A nanobody against a cyanobacterial KilA-N/APSES-type protein

The starting design was a 120-residue nanobody that laid its CDRs and a framework face against helices and loops of the target, a KilA N-terminal/APSES-type HTH DNA-binding domain-containing protein from Cyanobacteriota, possibly represented by just one domain.

Target: MDLDIPLHLILAAMSDEGGMFKKTSAADFCARWTLDKKGVAIDQRGYREASKALLSELTGYQTTSTNIWLSDRERTPELVEKYLTLVDLVWMAEKLKEKAVDDSAKDM

Starting nanobody: EVQLVESGGGLVQAGGSLRLSCAASGFTLSTAITYWYRQAPGKEREWVAAIYDDGSTKYADSVKGRFTISRDNSKNTVYLQMNSLKPEDTAVYYCNVYVPLEGQPGKSYWGQGTQVTVSS

Folding the sequences together gives this model.
């Protein structure tokens, strides 16, 4: 099953005026995705380094910048938070696709 | 004030089952990400299972097919059903939650832990 993200949700995530989607912090984003993408759970040894690396891979910023974002939301560029919110939507849609496939197998 | 209380630990023979509970107060678990960890004597704490705010789950390879994490939102409680227990599962089990906070990075909180002992 293919999950499409409607354009208006993407535009709302990029706009403060939409109000429909709460922008993610870098810390919240990593709490949701570092385990999935790097295999390191929160409060395990290496979690902060894995999270810095994940954010650097996604945004192109150096780990000195991504390290700051994890602790200080006010020093995180708004455009970075908008971008991470879009990545969150895409990866969440992939999770729903996988769940829908599993449920369909049960019905077959 | 955020509080986490684990219960359900004990002594069980290999092949047996236990269900652990992590009851939360001071926040709503359905908005948080909840993890189970364990720590055996002399070993590093290791991650066991996670349940996300959207209800999706993830498991460490060592427990897949034997352990099931679940959440009951009406009781604000997360469970870890542990089946087919092995002596290697002997550890103190901890629940750990990541709670999003308004206007700042979220915080992680720990329970006190509950002992699980699996005899051979």
């Amino acid at each position: 099953m293919d999950l499409d993200i409607p354009l208006h949700l993407i535009l709302a995530a990029m706009s403060d005026e939409g109000g429909m989607f709460k922008k993610t912090s870098a810390a919240d984003f990593c709490a949701r995705w570092t385990l999935d993408k790097k295999g390191v759970a929160i409060d395990q040894r290496g979690y902060r380094e894995a999270s810095k690396a994940l954010l650097s891979e996604l945004t192109g910023y150096q780990t000195t910048s991504t390290n700051i974002w994890l602790s200080d939301r006010e020093r995180t560029p708004e455009l970075v938070e908008k971008y991470l919110t879009l990545v969150d939507l895409v990866w969440m849609a992939e999770k729903l696709k996988e769940k829908a496939v599993d449920d369909s197998a049960k019905d077959m | 004030e955020v509080q986490l209380v684990e219960s359900g630990g004990g002594l069980v023979q290999a092949g047996g089952s236990l269900r652990l509970s992590c009851a939360a107060s001071g926040f709503t678990l359905s908005t948080a990400i909840t993890y189970w960890y364990r720590q055996a004597p002399g070993k590093e704490r290791e991650w066991v299972a996670a349940i996300y705010d959207d209800g999706s789950t993830k498991y460490a390879d060592s427990v897949k097919g034997r352990f099931t994490i679940s959440r009951d939102n009406s009781k604000n409680t997360v469970y870890l059903q542990m089946n087919s227990l092995k002596p290697e599962d002997t550890a103190v089990y901890y629940c750990n939650v990541y709670v999003p906070l308004e206007g700042q990075p979220g915080k992680s909180y720990w329970g006190q832990g509950t002992q699980v002992t699996v005899s051979s």

Numbering is sequential along each chain, not by an antibody scheme. All structures and binding effects here were computed, not measured, and may be mistaken.

The nanobody's Ile33, Tyr52 and Tyr98 lay along the target helix bearing Asp28, Ala31 and Arg32, while its Tyr35, Tyr37, Ser108 and Trp110 met the target loop from Ala41 to Gln44. Each mutant was built on the best design so far, called the parent, and every mutation was in the nanobody.

1. Relative to the parent, Ile33Phe with Ser108Arg seemed to strongly disfavor complex formation in the prediction. Ile33 in CDR1 had rested against target Ala31 and Arg32, and Ser108 in CDR3 had hydrogen-bonded to target Asp43. Both replacements were bulkier, so crowding was plausible, but no reliable binding geometry emerged and neither could be blamed individually.

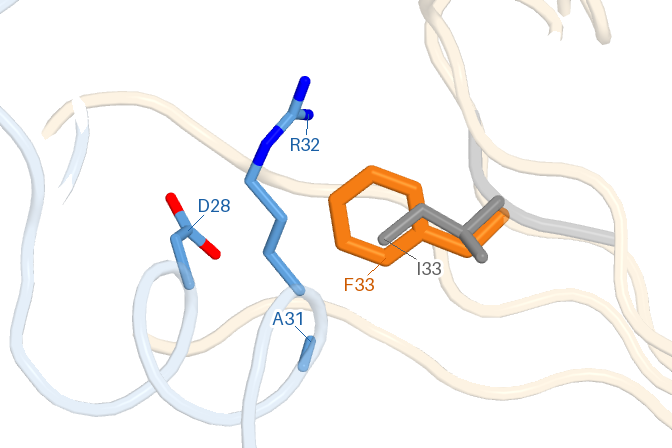
Ile33Phe near target Asp28, Ala31 and Arg32, with the old side chain gray, the new one orange and target residues blue. Dashes in these pictures mark polar contacts in a single prediction; the text counts only contacts that most of the models share.

2. With Tyr35Thr and Asn96Arg installed, the nanobody was predicted to be a far inferior binder. Tyr35 in CDR1 had hydrogen-bonded to the target's Ala31 backbone and leaned on Ala41 and Ile42, while Asn96 in CDR3 only grazed Ile42 and Asp43. The mutant could not be placed with confidence; threonine may have left a cavity, or arginine may have lacked room.

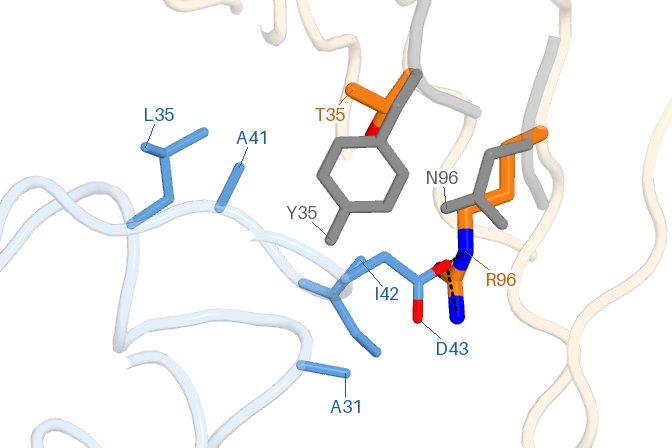
Tyr35Thr and Asn96Arg beside target Ala31, Ala41, Ile42 and Asp43.

3. For Tyr52Lys, binding was expected to fall sharply below the parent's. The CDR2 ring had lain against target Arg32, whereas the mutant found no convincing placement. Lysine probably failed to replace that flat surface, and it brought positive charge toward an arginine.

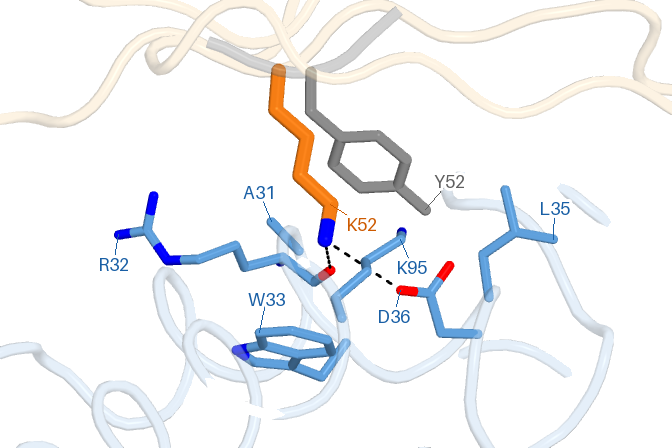
Tyr52Lys with target Arg32, Leu35 and Asp36 nearby.

4. Tyr98Phe appeared to weigh heavily against the modelled complex. This CDR3 tyrosine had contacted target Asp28, Ala31 and Ile42, hydrogen-bonding to Asp28 and to the backbone at Ala27 and Asp28. Phenylalanine lacks only the hydroxyl, yet no dependable pose remained, suggesting that those bonds anchored the ring.

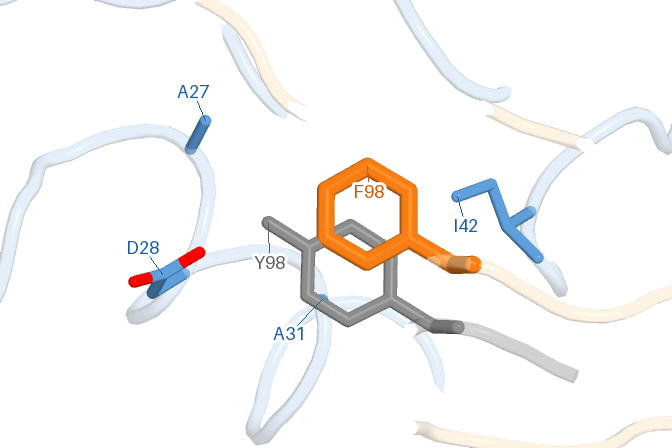
Tyr98Phe among target Ala27, Asp28, Ala31 and Ile42.

5. Carrying Ile33Met and Ser56Asn, the nanobody was predicted to be an inferior binder. Methionine kept the contact with target Ala31 but lost Arg32, and asparagine in CDR2 gave up serine's hydrogen bond to target Lys95. Nanobody Tyr35 also left target Ala41, and Tyr98 lost its bond to the target's Ala27 backbone. Either mutation could have caused the decline.

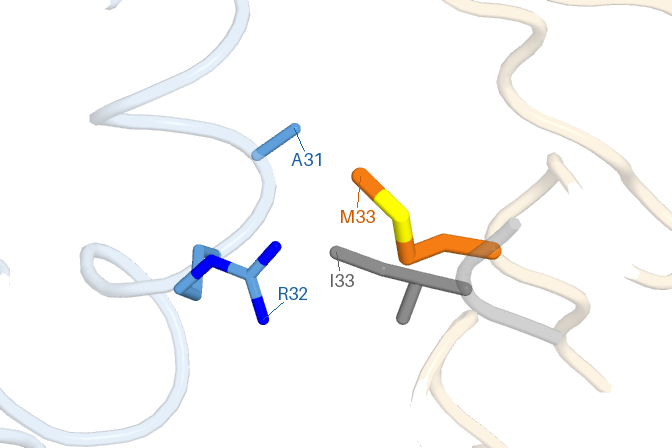
Ile33Met next to target Ala31 and Arg32.

6. With Ser108Leu, binding was expected to stay about level with the parent's. Leucine exchanged the hydrogen bond to target Asp43 for packing against Ile42 and Asp43. The nanobody's Tyr35 again left target Ala41, and its Tyr98 lost the Ala27 bond. New nonpolar contact may have offset these losses, but the parent was retained.

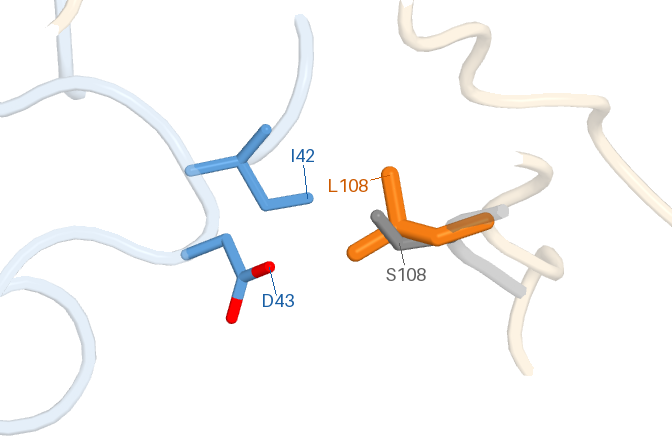
Ser108Leu alongside target Ile42 and Asp43.

7. Relative to the parent, Pro105Asn seemed to favor the computed complex. The CDR3 proline had sat against target Ala27 and Ser71. Asparagine stayed on Ala27 and hydrogen-bonded to target Ser25 and the Leu70 backbone, which proline's side chain cannot do. These bonds plausibly explained the gain, although nanobody Tyr98 lost its bond to the target's Ala27 backbone. This mutant became the parent.

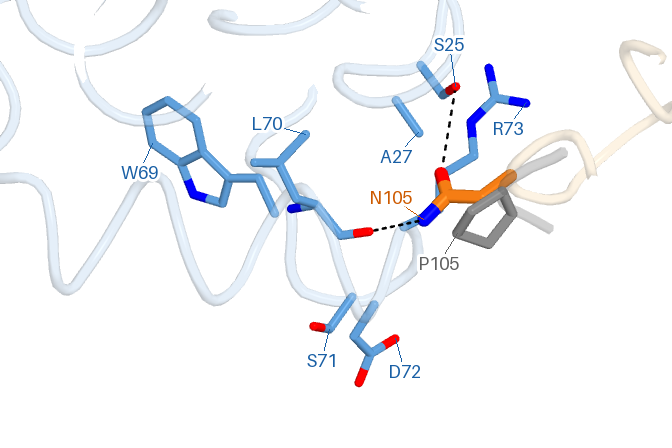
Pro105Asn near target Ser25, Ala27, Leu70 and Ser71.

8. With Tyr35Leu and Ser108Gly in place, the nanobody was predicted to bind much more poorly, and its position became uncertain. Leucine could not reproduce the tyrosine hydrogen bond to the target's Ala31 backbone, nor glycine the serine bond to Asp43. Since position 108 had tolerated leucine, suspicion fell on losing Tyr35, though glycine could also have loosened CDR3.

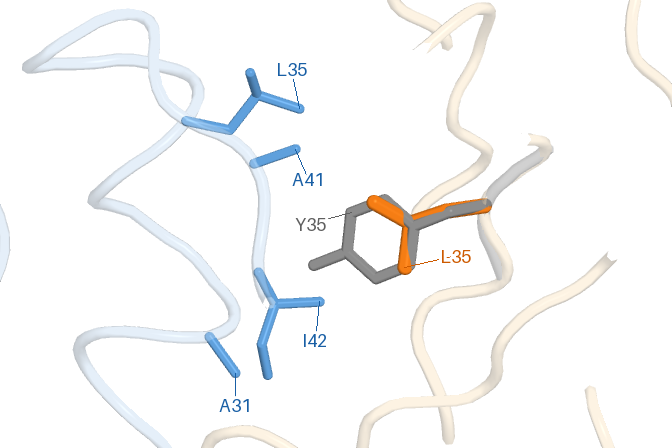
Tyr35Leu laid onto the earlier design's pose, with target Ala31, Leu35, Ala41 and Ile42.

9. Once Pro100Phe and Gln104Lys were introduced, binding was expected to increase. In CDR3, Pro100 had only brushed target Asp28, whereas phenylalanine settled against both Asp28 and Arg32. Lys104 remained peripheral, skimming target Asp28 and Arg73 where glutamine had skimmed Arg73. Nanobody Tyr98 lost its bond to the target's Asp28 backbone. The new ring offered the likelier explanation, but neither mutation was tested alone. Both joined Asn105 in the new parent.

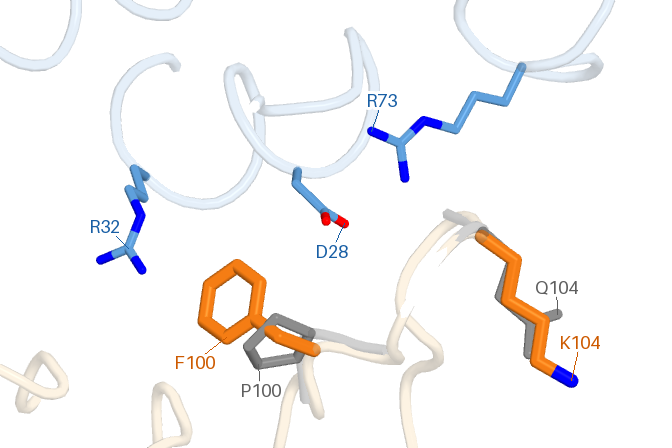
Pro100Phe and Gln104Lys with target Asp28, Arg32 and Arg73.

10. The reversion Asn105Pro seemed to leave predicted complex formation essentially unaffected. The bonds to target Ser25 and Leu70 disappeared, proline lay against target Arg73 instead of Ala27, and nanobody Ile33 left target Ala31. Asparagine's earlier advantage thus appeared to depend on the surrounding loop, which now offered proline another resting place. The parent kept Asn105.

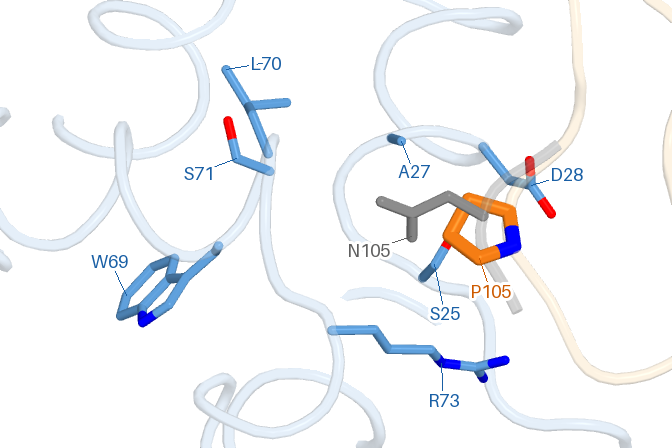
Asn105Pro amid target Ser25, Ala27, Leu70 and Arg73.

11. Bearing Phe100Gly and Asn105Gly, the nanobody was predicted to be a much weaker binder. Packing on target Asp28, Arg32 and Ala27 and the bonds to Ser25 and Leu70 gave way to glancing contact with Ser25 and Asp28. Besides removing surface, the glycines probably made CDR3 more flexible and costlier to order.

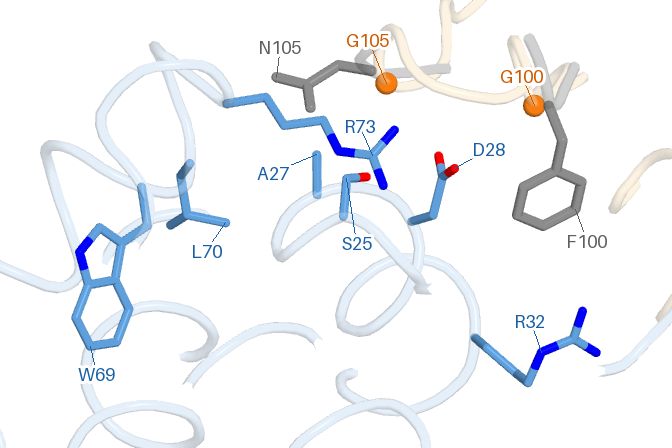
Phe100Gly and Asn105Gly near target Ser25, Ala27, Asp28, Arg32 and Leu70.

12. For Ile33Val with Asp54Lys, binding was expected to drop steeply. The shorter valine hardly reached target Ala31 and lost Arg32. In CDR2, Asp54 had formed a salt bridge with target Lys95, whereas lysine lay against target Met92 instead. Lost packing and reversed charge could each have contributed.

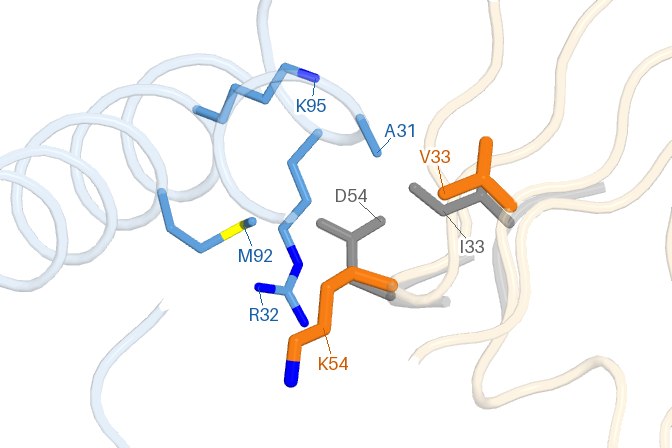
Ile33Val and Asp54Lys with target Ala31, Arg32, Met92 and Lys95.

13. Against the parent, Gly106Pro seemed to strongly disfavor the modelled complex. This CDR3 glycine had hydrogen-bonded through its backbone to target Asp28, and the mutant had no trustworthy pose. Proline lacks the amide hydrogen and restricts the backbone, and its ring may simply not have fitted.

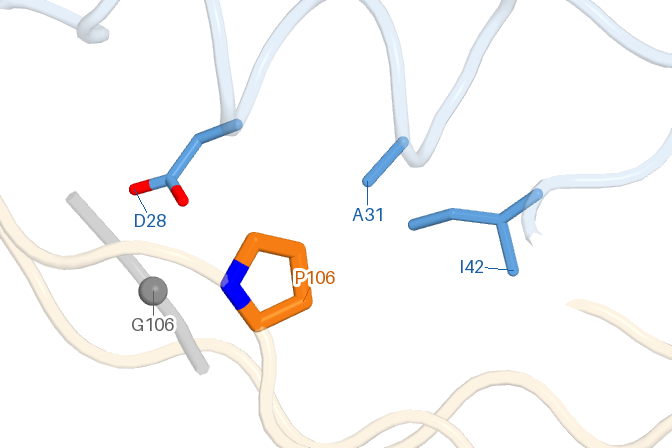
Gly106Pro beside target Asp28, Ala31 and Ile42.

14. With Lys58Arg and Gly103Trp installed, the nanobody was predicted to be a roughly equivalent binder. Lys58 in CDR2 had rested on target Leu35 and Asp36. Arginine kept Leu35 and formed a salt bridge with Asp36, but approached the like-charged target Lys95, perhaps cancelling the benefit. Trp103 in CDR3, like glycine, scarcely met target Arg73. Nanobody Arg45 gained a hydrogen bond to the target's Asp43 backbone, but neither mutation was kept.

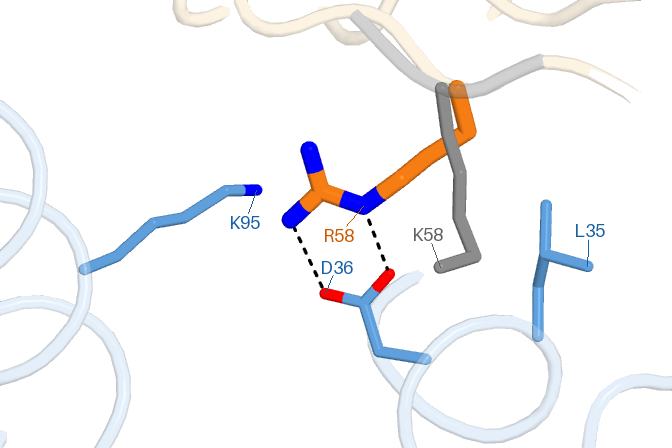
Lys58Arg with target Leu35, Asp36 and Lys95.

15. Once Ser56Tyr and Tyr98Ile were made, binding was expected to decrease greatly. Ser56 had bonded to target Lys95, and Tyr98 had bonded to target Asp28 while covering Ala31 and Ile42. No credible arrangement was found for the mutant. Losing both ring and hydroxyl at 98 could have sufficed, given Tyr98Phe, though bulk at 56 may have added to the damage.

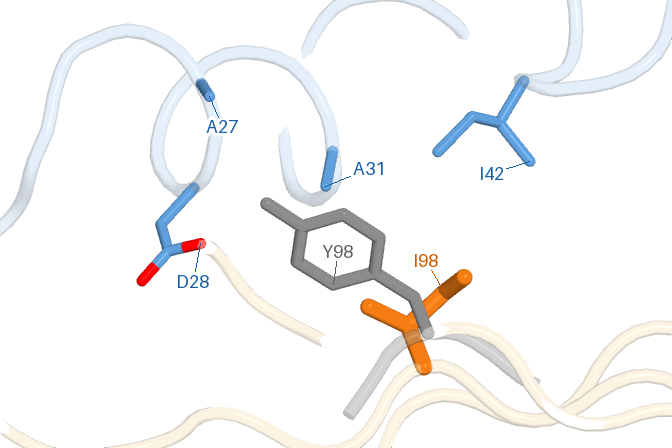
Tyr98Ile among target Ala27, Asp28, Ala31 and Ile42.

16. Gly106Ala appeared to work strongly against complex formation in the prediction. Alanine could in principle have kept glycine's backbone bond to target Asp28, yet the docking again became unreliable. Taken with proline, this suggested either no room for a side chain or a backbone conformation that only glycine adopts easily.

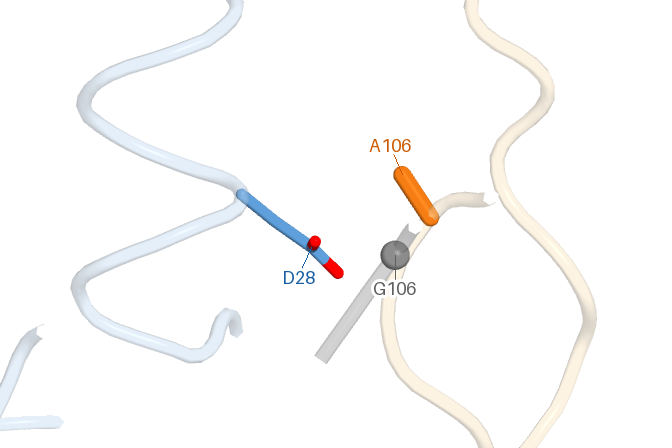
Gly106Ala next to target Asp28.

17. With Glu102Lys, the nanobody was predicted to be a comparable binder. The CDR3 glutamate had paired with target Lys22, while lysine made no lasting target contact. That salt bridge apparently contributed little, perhaps because it was exposed to water. Glu102 stayed.

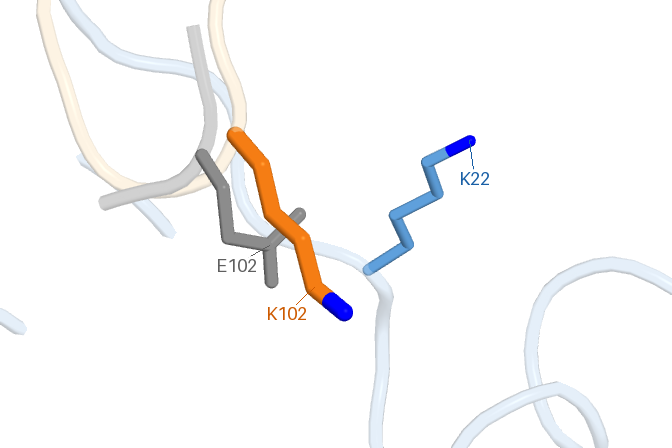
Glu102Lys near target Lys22.

18. For Tyr52Phe, binding was expected to hold near the parent's level. Phenylalanine preserved the packing on target Arg32 and also reached target Leu35. Set beside Tyr52Lys, this suggested that the ring mattered here and the hydroxyl was dispensable. The parent was unchanged.

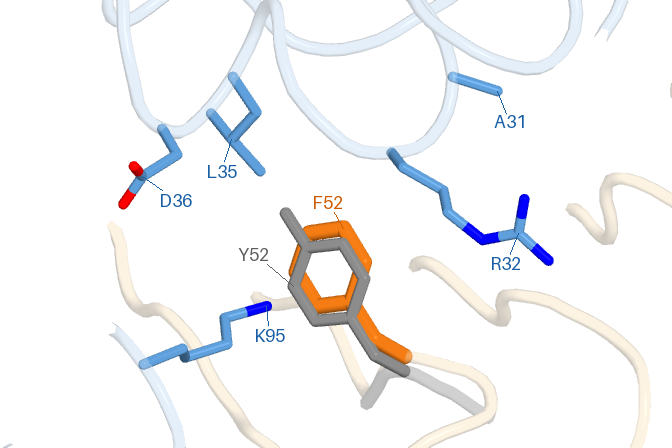
Tyr52Phe with target Arg32, Leu35 and Asp36.

The best design was mutant 9, carrying Pro100Phe, Gln104Lys and Pro105Asn. It was predicted to bind far better than the start, with moderate confidence in its modelled interface.

Final nanobody: EVQLVESGGGLVQAGGSLRLSCAASGFTLSTAITYWYRQAPGKEREWVAAIYDDGSTKYADSVKGRFTISRDNSKNTVYLQMNSLKPEDTAVYYCNVYVFLEGKNGKSYWGQGTQVTVSS

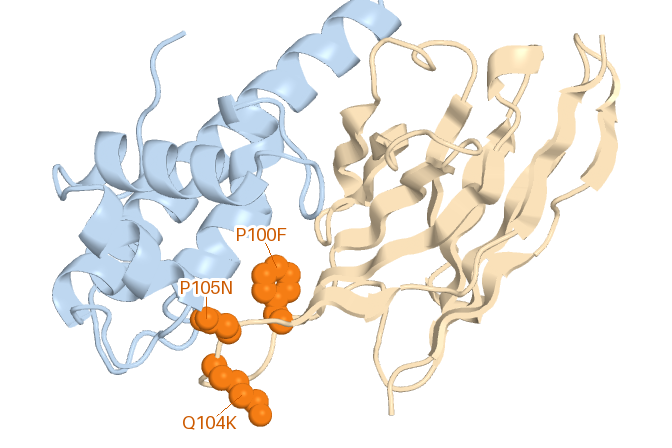
The whole final complex, with the target pale blue, the nanobody pale orange and side chains that differ from the start as orange spheres.

The predictions favored a binder that covered the target helix around Asp28, Ala31 and Arg32 and reached the Ile42 loop. The clearest needs were tyrosine at 98, whose hydroxyl could engage target Asp28, glycine at 106, and an aromatic ring at 52 against target Arg32. Phenylalanine at 100 probably strengthened that patch, and small polar asparagine suited 105, though proline matched it in the final loop. Ile33, Tyr35, and the Asp54 and Ser56 facing target Lys95 looked worth keeping, on evidence from paired mutations only. Nanobody positions 58, 102 and 103 were more forgiving, and 108 accepted leucine. The predictions argued against any side chain at 106, loss of the hydroxyl at 98, lysine at 52, and stripping both 100 and 105 to glycine.